The target is the Holliday junction resolvase RecU from Lactobacillales.

Target sequence: MVIRYPNGQSTTYDDGKKQKMQEKLIKPKTYANRGMRFEEAINESNLYYLNRKLAVIHKKPTPIQIVKVDYPRRSAAVIKEAYFREASTTDYNGVYQGQYIDFEAKETQNKTSFTFKNFHPHQIKHMEDCLEQAGLCFVLLWFSSLQRCFFLDSKCLVSQWHLQ

Starting minibinder sequence: MSSKLKEVPVPYGDDDGDDEVVVVFNDDTSPTQVRFMLQYALVLAYYMNGDDDDDEDDLDEKIKKYQ

All structures here are computer models, and every effect on binding was predicted from them rather than measured.

The first variant combined three binder substitutions: Val24 to Ile, Gln39 to Ala and Tyr47 to Phe. Val24, on the binder's second strand, paired its backbone with target Phe151 and Asp153. On the first helix, Gln39 hydrogen-bonded to target Tyr49, and Tyr47 lay against target Ala41, Glu44, Ser45 and Tyr48. When these substitutions were introduced, predicted binding improved, and all three were carried forward. Ile24 and Phe47 kept their predecessors' partners, while Ala39 bonded to target Tyr49 through its backbone. Such similar contacts did not explain the gain.

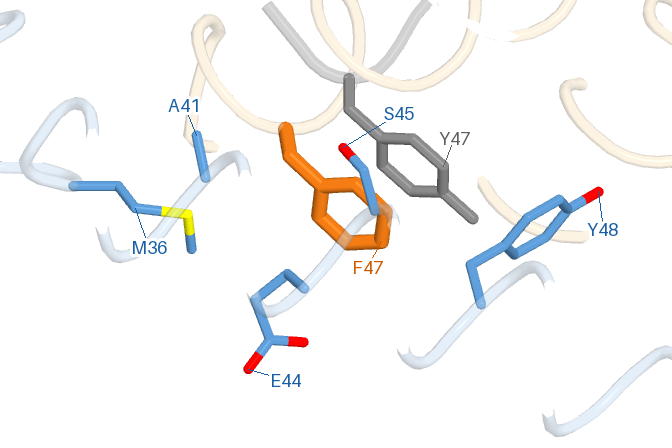
Binder Tyr47 to Phe, with the old side chain gray, the new one orange, and target Met36, Ala41, Glu44, Ser45 and Tyr48 blue. Only one of the repeated predictions is pictured each time, with dashes for its possible hydrogen bonds; a bond that most other predictions lack is treated as absent in the text.

Binder Val22 to Leu was paired with Leu44 to Glu. Val22 rested on target Phe150, and Leu44 on target Ala41, Ile42 and Leu140. The variant roughly kept its predicted affinity and was not adopted. The binder shifted, with Leu22 preserving the strand contacts. Glu44 left target Leu140 but hydrogen-bonded to Ser45 and the Ile42 backbone, which may have offset the cost of placing a carboxylate among nonpolar groups.

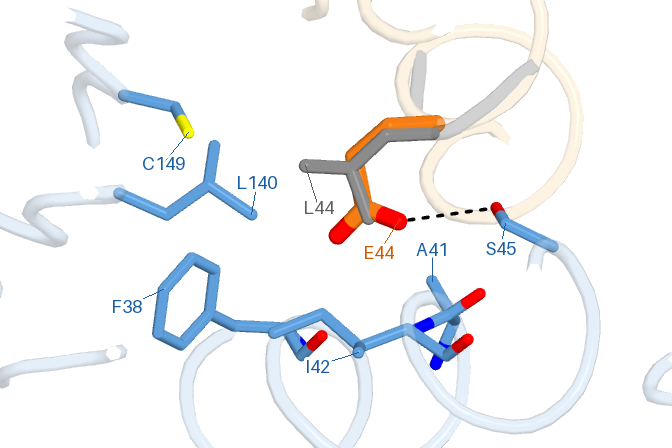
Binder Leu44 to Glu, with target Ala41, Ile42, Ser45 and Leu140.

Binder Val22 to Leu returned alongside Met37 to Trp and Phe47 to Asn. Met37 touched target strand residues Leu136 and Phe151, while Phe47 covered the target helix from Ala41 to Tyr48. Our model suggested that the combination hindered recognition, and it was dropped. Trp37 spread over target Phe138 and Phe151 through Asp153, and Asn47 gave up target Tyr48 while bonding to Ser45. The binder moved, perhaps to accommodate the bulky indole.

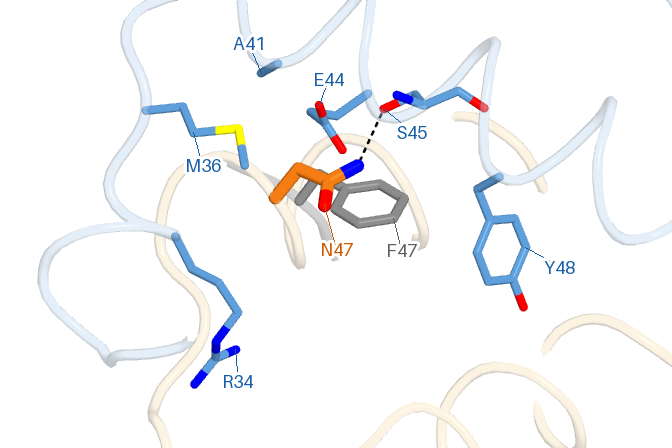
Binder Phe47 to Asn, with target Ala41, Glu44, Ser45 and Tyr48.

Binder Ile24 to Val came with Tyr66 to Phe. Ile24 leaned on target Leu152, whereas Tyr66, on the second helix, only grazed target Tyr96. The modelled interface was plausibly as stable as before, so the best design so far stood. Val24 retained both the backbone pairing and the Leu152 contact, and Phe66 found no lasting partner. Neither the lost methyl nor the lost hydroxyl appeared to matter much.

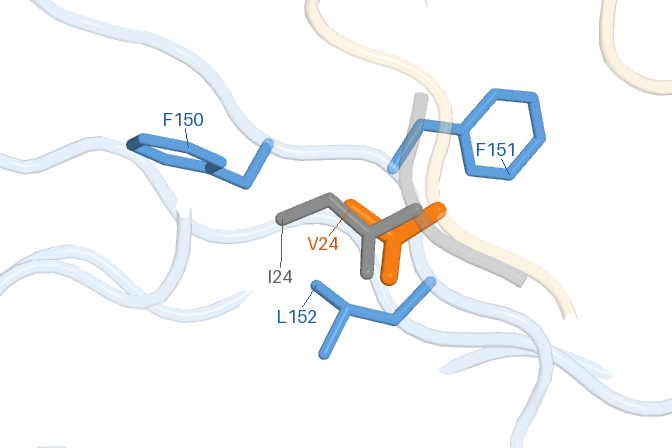
Binder Ile24 to Val beside target Phe150, Phe151 and Leu152, with the old binder overlaid on the new pose.

The next variant changed binder Leu5 to Asp and Ile63 to Leu. Leu5 reached from a loop to target Cys156, and Ile63 from the second helix to target Tyr49. Following these substitutions, the complex was predicted to be far less stable, and neither was kept. Asp5 made no persistent contact, Leu63 met target Tyr48, and in the displaced binder Ile24 lost target Leu152 and its backbone bond to Asp153. Replacing a hydrophobic side chain with a charge may have loosened that end of the strand pairing.

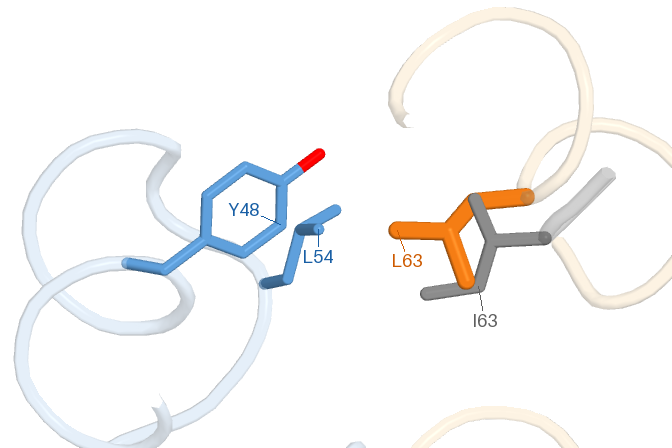
Binder Ile63 to Leu near target Tyr48 and Leu54, with the old binder overlaid on the new pose.

Binder Asp15 to Tyr, Ile24 to Tyr and Ala41 to Trp were tried together. Loop residue Asp15 had no regular partner, Ile24 touched target Leu152, and Ala41 just reached target Phe151. With these in the best design so far, predicted binding declined, and they were discarded. Tyr15 remained unengaged, Tyr24 added target Phe150, and Trp41 lay on target Cys149 and Phe151. The binder shifted and its Leu5 left target Cys156, suggesting that the larger rings made their contacts at the expense of the overall fit.

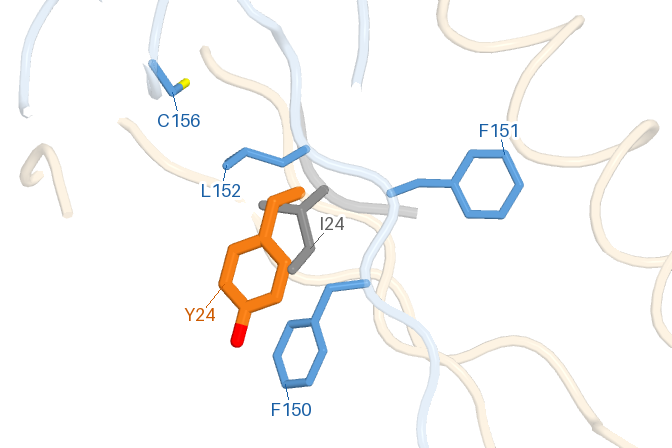
Binder Ile24 to Tyr, with target Phe150, Phe151, Leu152 and Cys156.

Binder Phe47 to Asn reappeared with Asp51 to His. Phe47 lay along the target helix, and loop residue Asp51 had no settled contact. The variant was computed to keep about the same affinity and was not taken up. Asn47 again lost target Tyr48 and gained a possibly compensating hydrogen bond to Ser45, while His51 stayed free. With Asn47 and Leu22 each tolerated in other company, Trp37 became the likeliest cause of the earlier decline involving all three.

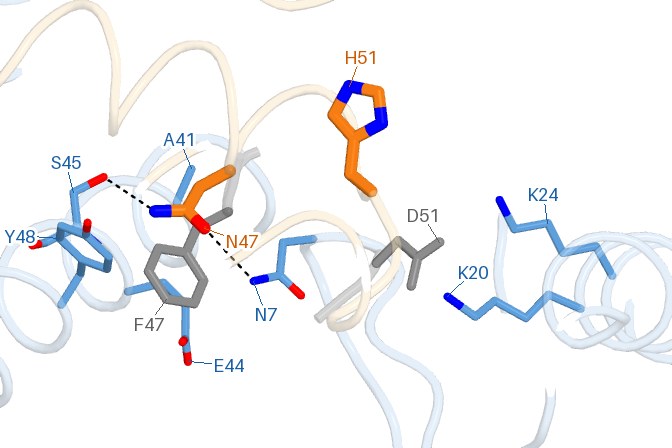
Binder Phe47 to Asn and Asp51 to His, with target residues including Ala41, Glu44, Ser45 and Tyr48.

Binder Tyr40 to Phe was combined with Ile63 to Leu. Tyr40, on the first helix, sat among target Ser45, Tyr49, Ile57 and Phe151 and hydrogen-bonded to Asn46; Ile63 also touched target Tyr49. Our model suggested little effect on recognition, and the design was left unchanged. In a shifted pose, Phe40 kept the ring contacts without the Asn46 bond, and Leu63 moved to target Tyr48. The hydroxyl thus seemed dispensable, and the tolerance of Leu63 pointed to Asp5 as the source of the earlier large loss.

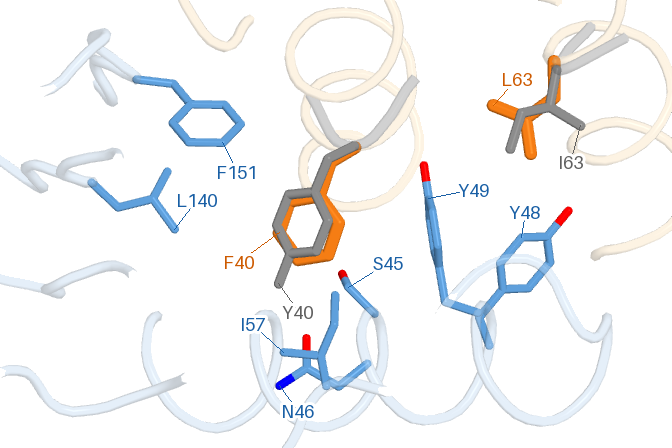
Binder Tyr40 to Phe and Ile63 to Leu, with target Asn46, Tyr48, Tyr49, Ile57 and Phe151.

Gln33 to Phe and Met37 to Val altered neighbouring turns of the binder's first helix. Both old residues touched target Leu136, with Gln33 also bonding to target Gln99 and Met37 meeting target Phe151. The resulting interface was plausibly less stable in the model, and the pair was set aside. Phe33 contacted target Leu136, Phe138 and Asp153, and Val37 contacted target Phe138 and Phe151, as the binder repositioned. A rigid ring at 33 or a short, β-branched residue at 37, less suited to a helix, could each have been responsible.

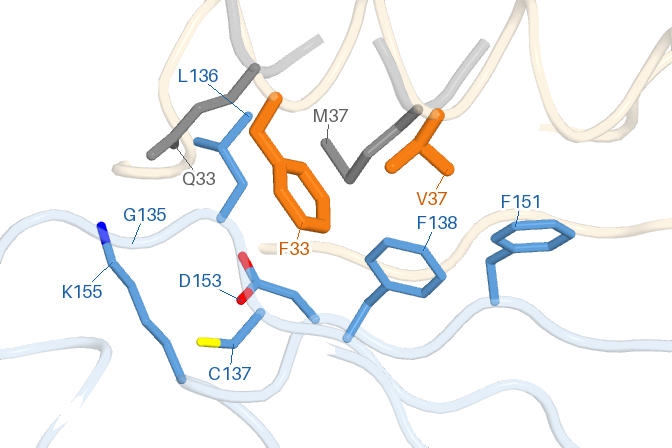
Binder Gln33 to Phe and Met37 to Val, with target Leu136, Phe138, Phe151 and Asp153.

Another variant carried binder Ile24 to Val, Tyr40 to His and Gln67 to Lys. Ile24 belonged to the paired strand, Tyr40 bridged the target's helix and sheet, and terminal Gln67 brushed target Leu54. Following these changes, the computed complex was less stable, and none was retained. Val24 and Lys67 behaved like their predecessors, but the pose changed and His40 lost target Ser45, Asn46 and Ile57, keeping Tyr49 and Phe151. The smaller, more polar imidazole probably filled this site less well than a six-membered ring.

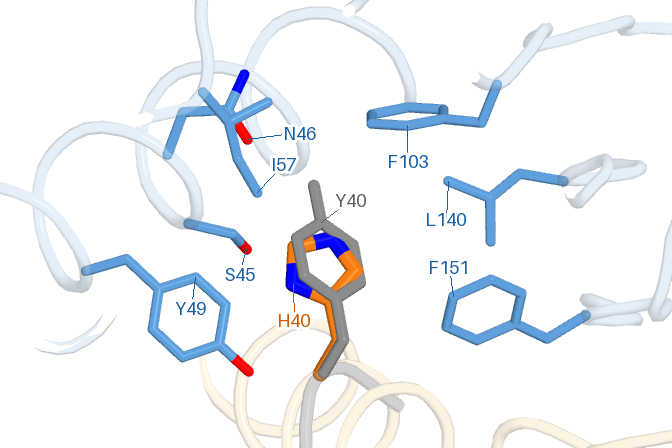
Binder Tyr40 to His, with target Ser45, Asn46, Tyr49, Ile57 and Phe151.

Binder Asp18 to Trp accompanied Met48 to Phe. Asp18 skimmed target Gln147 from a loop, and Met48, near the end of the first helix, nestled against target Phe38, Trp142 and Cys149. When both were introduced, predicted binding held steady, and neither was carried on. The binder shifted, Trp18 found target Lys29, and Phe48 added target Ala41 to the methionine's partners. This largely aromatic patch apparently accepted either hydrophobic side chain.

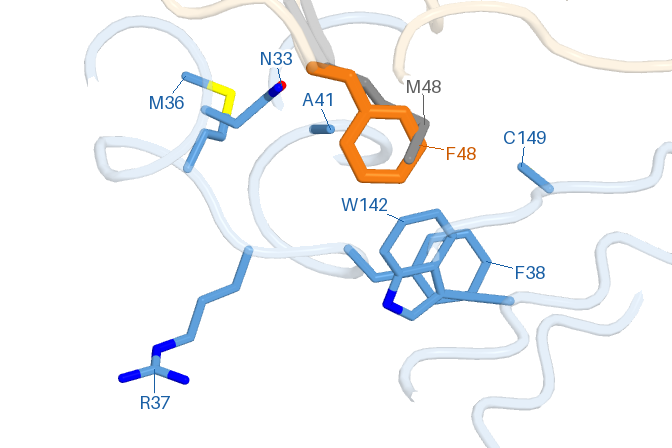
Binder Met48 to Phe, with target Phe38, Ala41, Trp142 and Cys149.

Binder Asn49 to Phe and Asp52 to Glu changed the tip of the first helix and the following loop, where neither old residue held a lasting contact. This variant gained predicted affinity and became the best design so far. Phe49 settled on target Trp142 and bonded through its backbone to Arg34, while Glu52 lightly touched target Tyr31 and Ala32. Aromatic packing at the rim of the interface was a reasonable explanation, although the two substitutions were not separated.

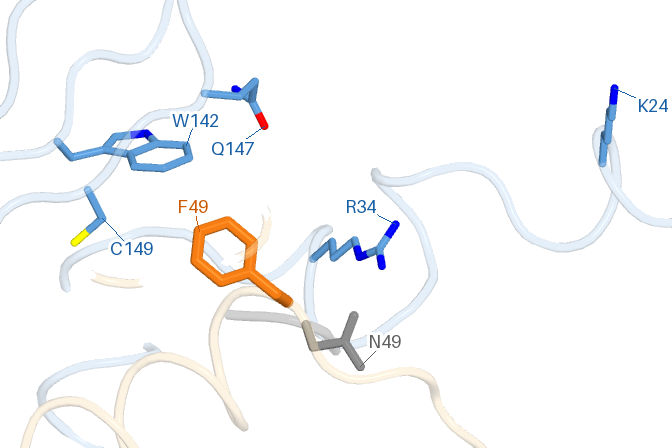
Binder Asn49 to Phe, with target Arg34, Trp142, Gln147 and Cys149.

Binder Phe36 to Trp was tried with Phe47 to Tyr. Phe36 occupied a hydrophobic pocket of target Ile57, Tyr96, Ile101, Leu136 and Phe138, and Phe47 now touched target Met36 as well as the helix. Our model suggested that recognition was essentially unaffected, so both phenylalanines stayed. Each new ring kept the same partners, although binder Tyr40 lost target Ile57. Both sites seemed to have room for a larger aromatic without rewarding it.

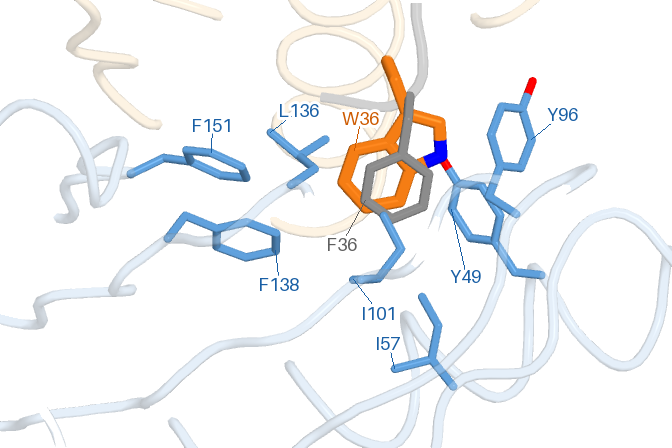
Binder Phe36 to Trp, with target Ile57, Tyr96, Ile101, Leu136 and Phe138.

Binder Gln33 to Leu was joined by Asp54 to Val. Gln33 still bonded to target Gln99 and touched Leu136, while loop residue Asp54 lacked a stable partner. The modelled interface was plausibly more stable afterward, and both substitutions were adopted. Leu33 gave up the hydrogen bond and lay against target Leu136, Phe138 and Asp153, and the Val54 backbone bonded to target Arg34. Binder Asp19 also gained a salt bridge to target Arg148, and binder Glu20 paired with the target Cys149 backbone. Leucine may have suited this partly nonpolar site, but Phe33 had reached the same residues in a poorer variant, so those contacts alone could not explain the gain.

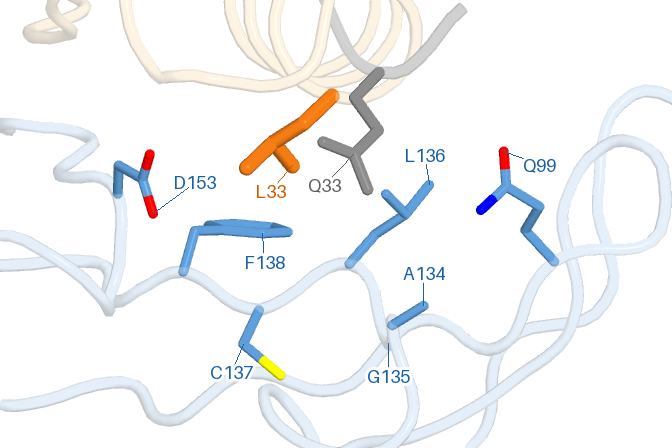
Binder Gln33 to Leu, with target Gln99, Leu136, Phe138 and Asp153.

Binder Arg35 to Leu and Phe49 to Thr came next, both on the first helix. Arg35 hydrogen-bonded to target Gln97, and Phe49 rested on target Trp142. Following the substitutions, the complex was predicted to be less stable, and they were rejected. Leu35 had no enduring contact, and Thr49 only grazed target Gly35. Leucine's side chain cannot hydrogen-bond, and threonine offers little surface to an indole, so either loss could have contributed.

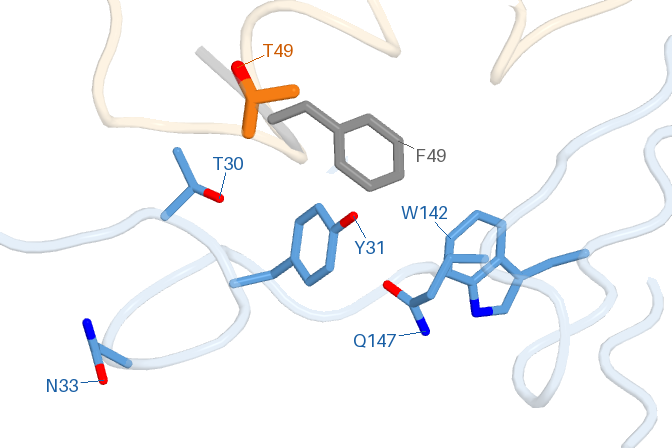
Binder Phe49 to Thr, with target Tyr31, Asn33, Trp142 and Gln147.

Binder Glu20 to Gln was coupled with Ala41 to Asp. The Glu20 backbone paired with target Cys149, and binder Ala41 faced target Phe151. When these entered the best design so far, computed binding declined, so they were not kept. The binder moved, Gln20 lost the backbone pairing, and the salt bridge from binder Asp19 to target Arg148 disappeared. Asp41 still lay against target Phe151, where a charge stripped of water would probably be costly.

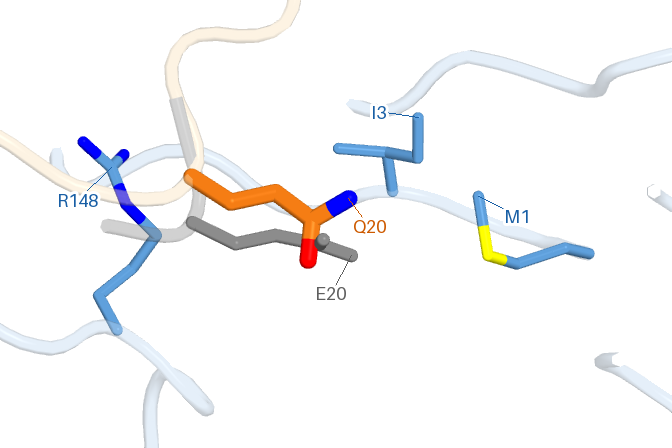
Binder Glu20 to Gln near target Met1, Ile3 and Arg148, with the old binder overlaid on the new pose.

Binder Glu20 to Asp and Val22 to Ala shortened two side chains along the strand pairing. Both old backbones bonded to target Cys149, and Val22 also bonded to target Phe151 and touched Phe150. The variant was expected to keep about the same affinity, and the best design so far remained. All those contacts survived, and binder Glu7 gained a salt bridge to target Arg148. Recognition here seemed to depend more on the backbone than on side-chain size.

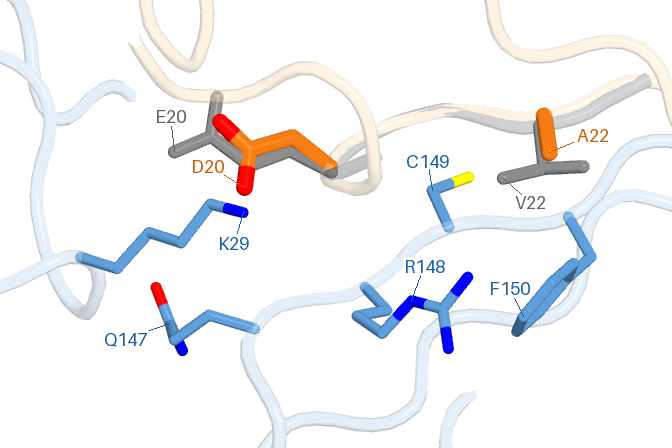
Binder Val22 to Ala and Glu20 to Asp, with target Gln147, Arg148, Cys149 and Phe150.

Phe36 to Asn, Ala41 to Ser and Leu44 to Ala were made together on the binder's first helix. Phe36 filled the pocket around target Ile57, Ile101 and Phe138. Binder Ala41 and Leu44 both touched target Phe151, and Leu44 also met target Ala41 and Ile42. By prediction, the interface was far less stable, and the variant was abandoned. Asn36 held only target Tyr96, Ser41 scarcely reached target Trp142 and Cys149, and Ala44 touched that same tryptophan. The binder shifted, losing the bonds made by its Asp19 and Glu20. Removing so much hydrophobic surface was the likely cause, though no single substitution could be blamed.

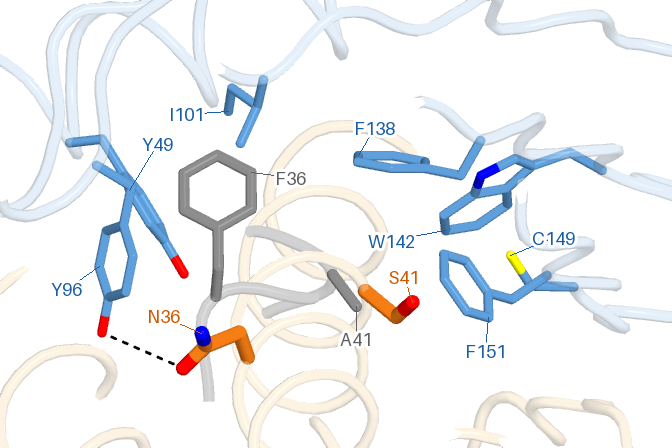
Binder Phe36 to Asn and Ala41 to Ser, with target Tyr96, Ile101, Phe138, Trp142 and Phe151.

Binder Val23 to Tyr, Tyr40 to His and Gln67 to Trp formed another variant. Val23 touched target Phe151, Tyr40 engaged target Ile42, Ser45, Asn46, Tyr49, Ile57 and Phe151, and Gln67 was free. Following these substitutions, the modelled complex was far less stable, and none was adopted. Tyr23 stayed on target Phe151 and Trp67 reached target Leu54. His40 contacted target Tyr49, Phe138 and Phe151 but lost the tyrosine's other partners. Histidine again looked a poor fit, although the two added aromatics may have deepened the loss.

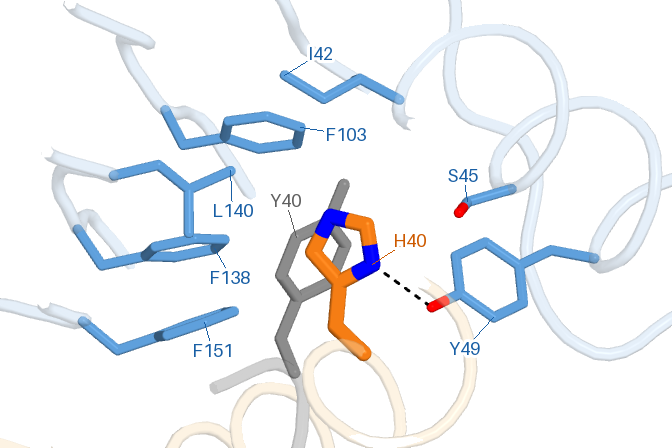
Binder Tyr40 to His, with target Ile42, Ser45, Tyr49, Phe138 and Phe151.

The best design overall carried Val24 to Ile, Gln33 to Leu, Gln39 to Ala, Tyr47 to Phe, Asn49 to Phe, Asp52 to Glu and Asp54 to Val. It was predicted to bind far better than the starting design, and its interface was modelled with confidence.

Final sequence: MSSKLKEVPVPYGDDDGDDEVVVIFNDDTSPTLVRFMLAYALVLAYFMFGDEDVDEDDLDEKIKKYQ

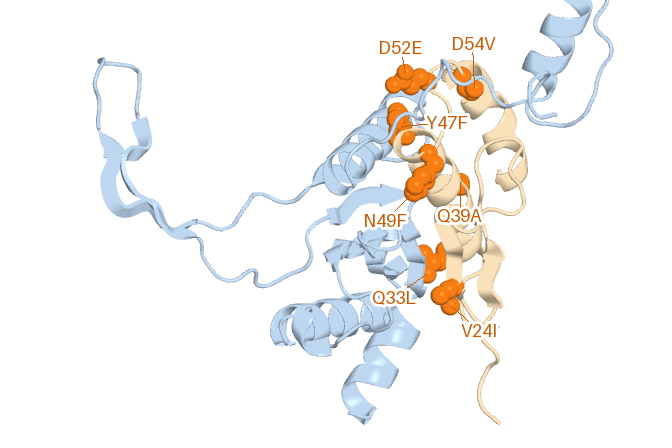
The final complex, with the target pale blue, the binder pale orange, and side chains that differ from the start as orange spheres.

The predictions favored a binder that paired residues 20 to 24 with the target strand around Cys149 and Phe151 and laid a hydrophobic helix alongside. Modest aliphatic side chains sufficed at binder positions 22 and 24. On the helix, the preferred residues were Phe or Trp at 36, for the pocket around target Ile57 and Phe138, and Tyr or Phe at 40, between target Tyr49 and Phe151. The best design supported these with Leu33, Met37, a small Ala41, Leu44 and a sizeable hydrophobic residue at 48, though 44 and 47 tolerated polar groups that bonded to target Ser45. At the rim, it placed Phe49 on target Trp142, Arg35 by target Gln97, and the following loop from position 50 against target Tyr31 to Arg34, while binder Glu56 and Asp60 met target Arg52.

The predictions disfavored variants with Asp at binder position 5 or 41, His at 40, Trp or Val at 37, large rings at 24 and 41, or small replacements for the hydrophobic residues at 36, 44 and 49. Because the substitutions always came in groups, each of these preferences remains an inference.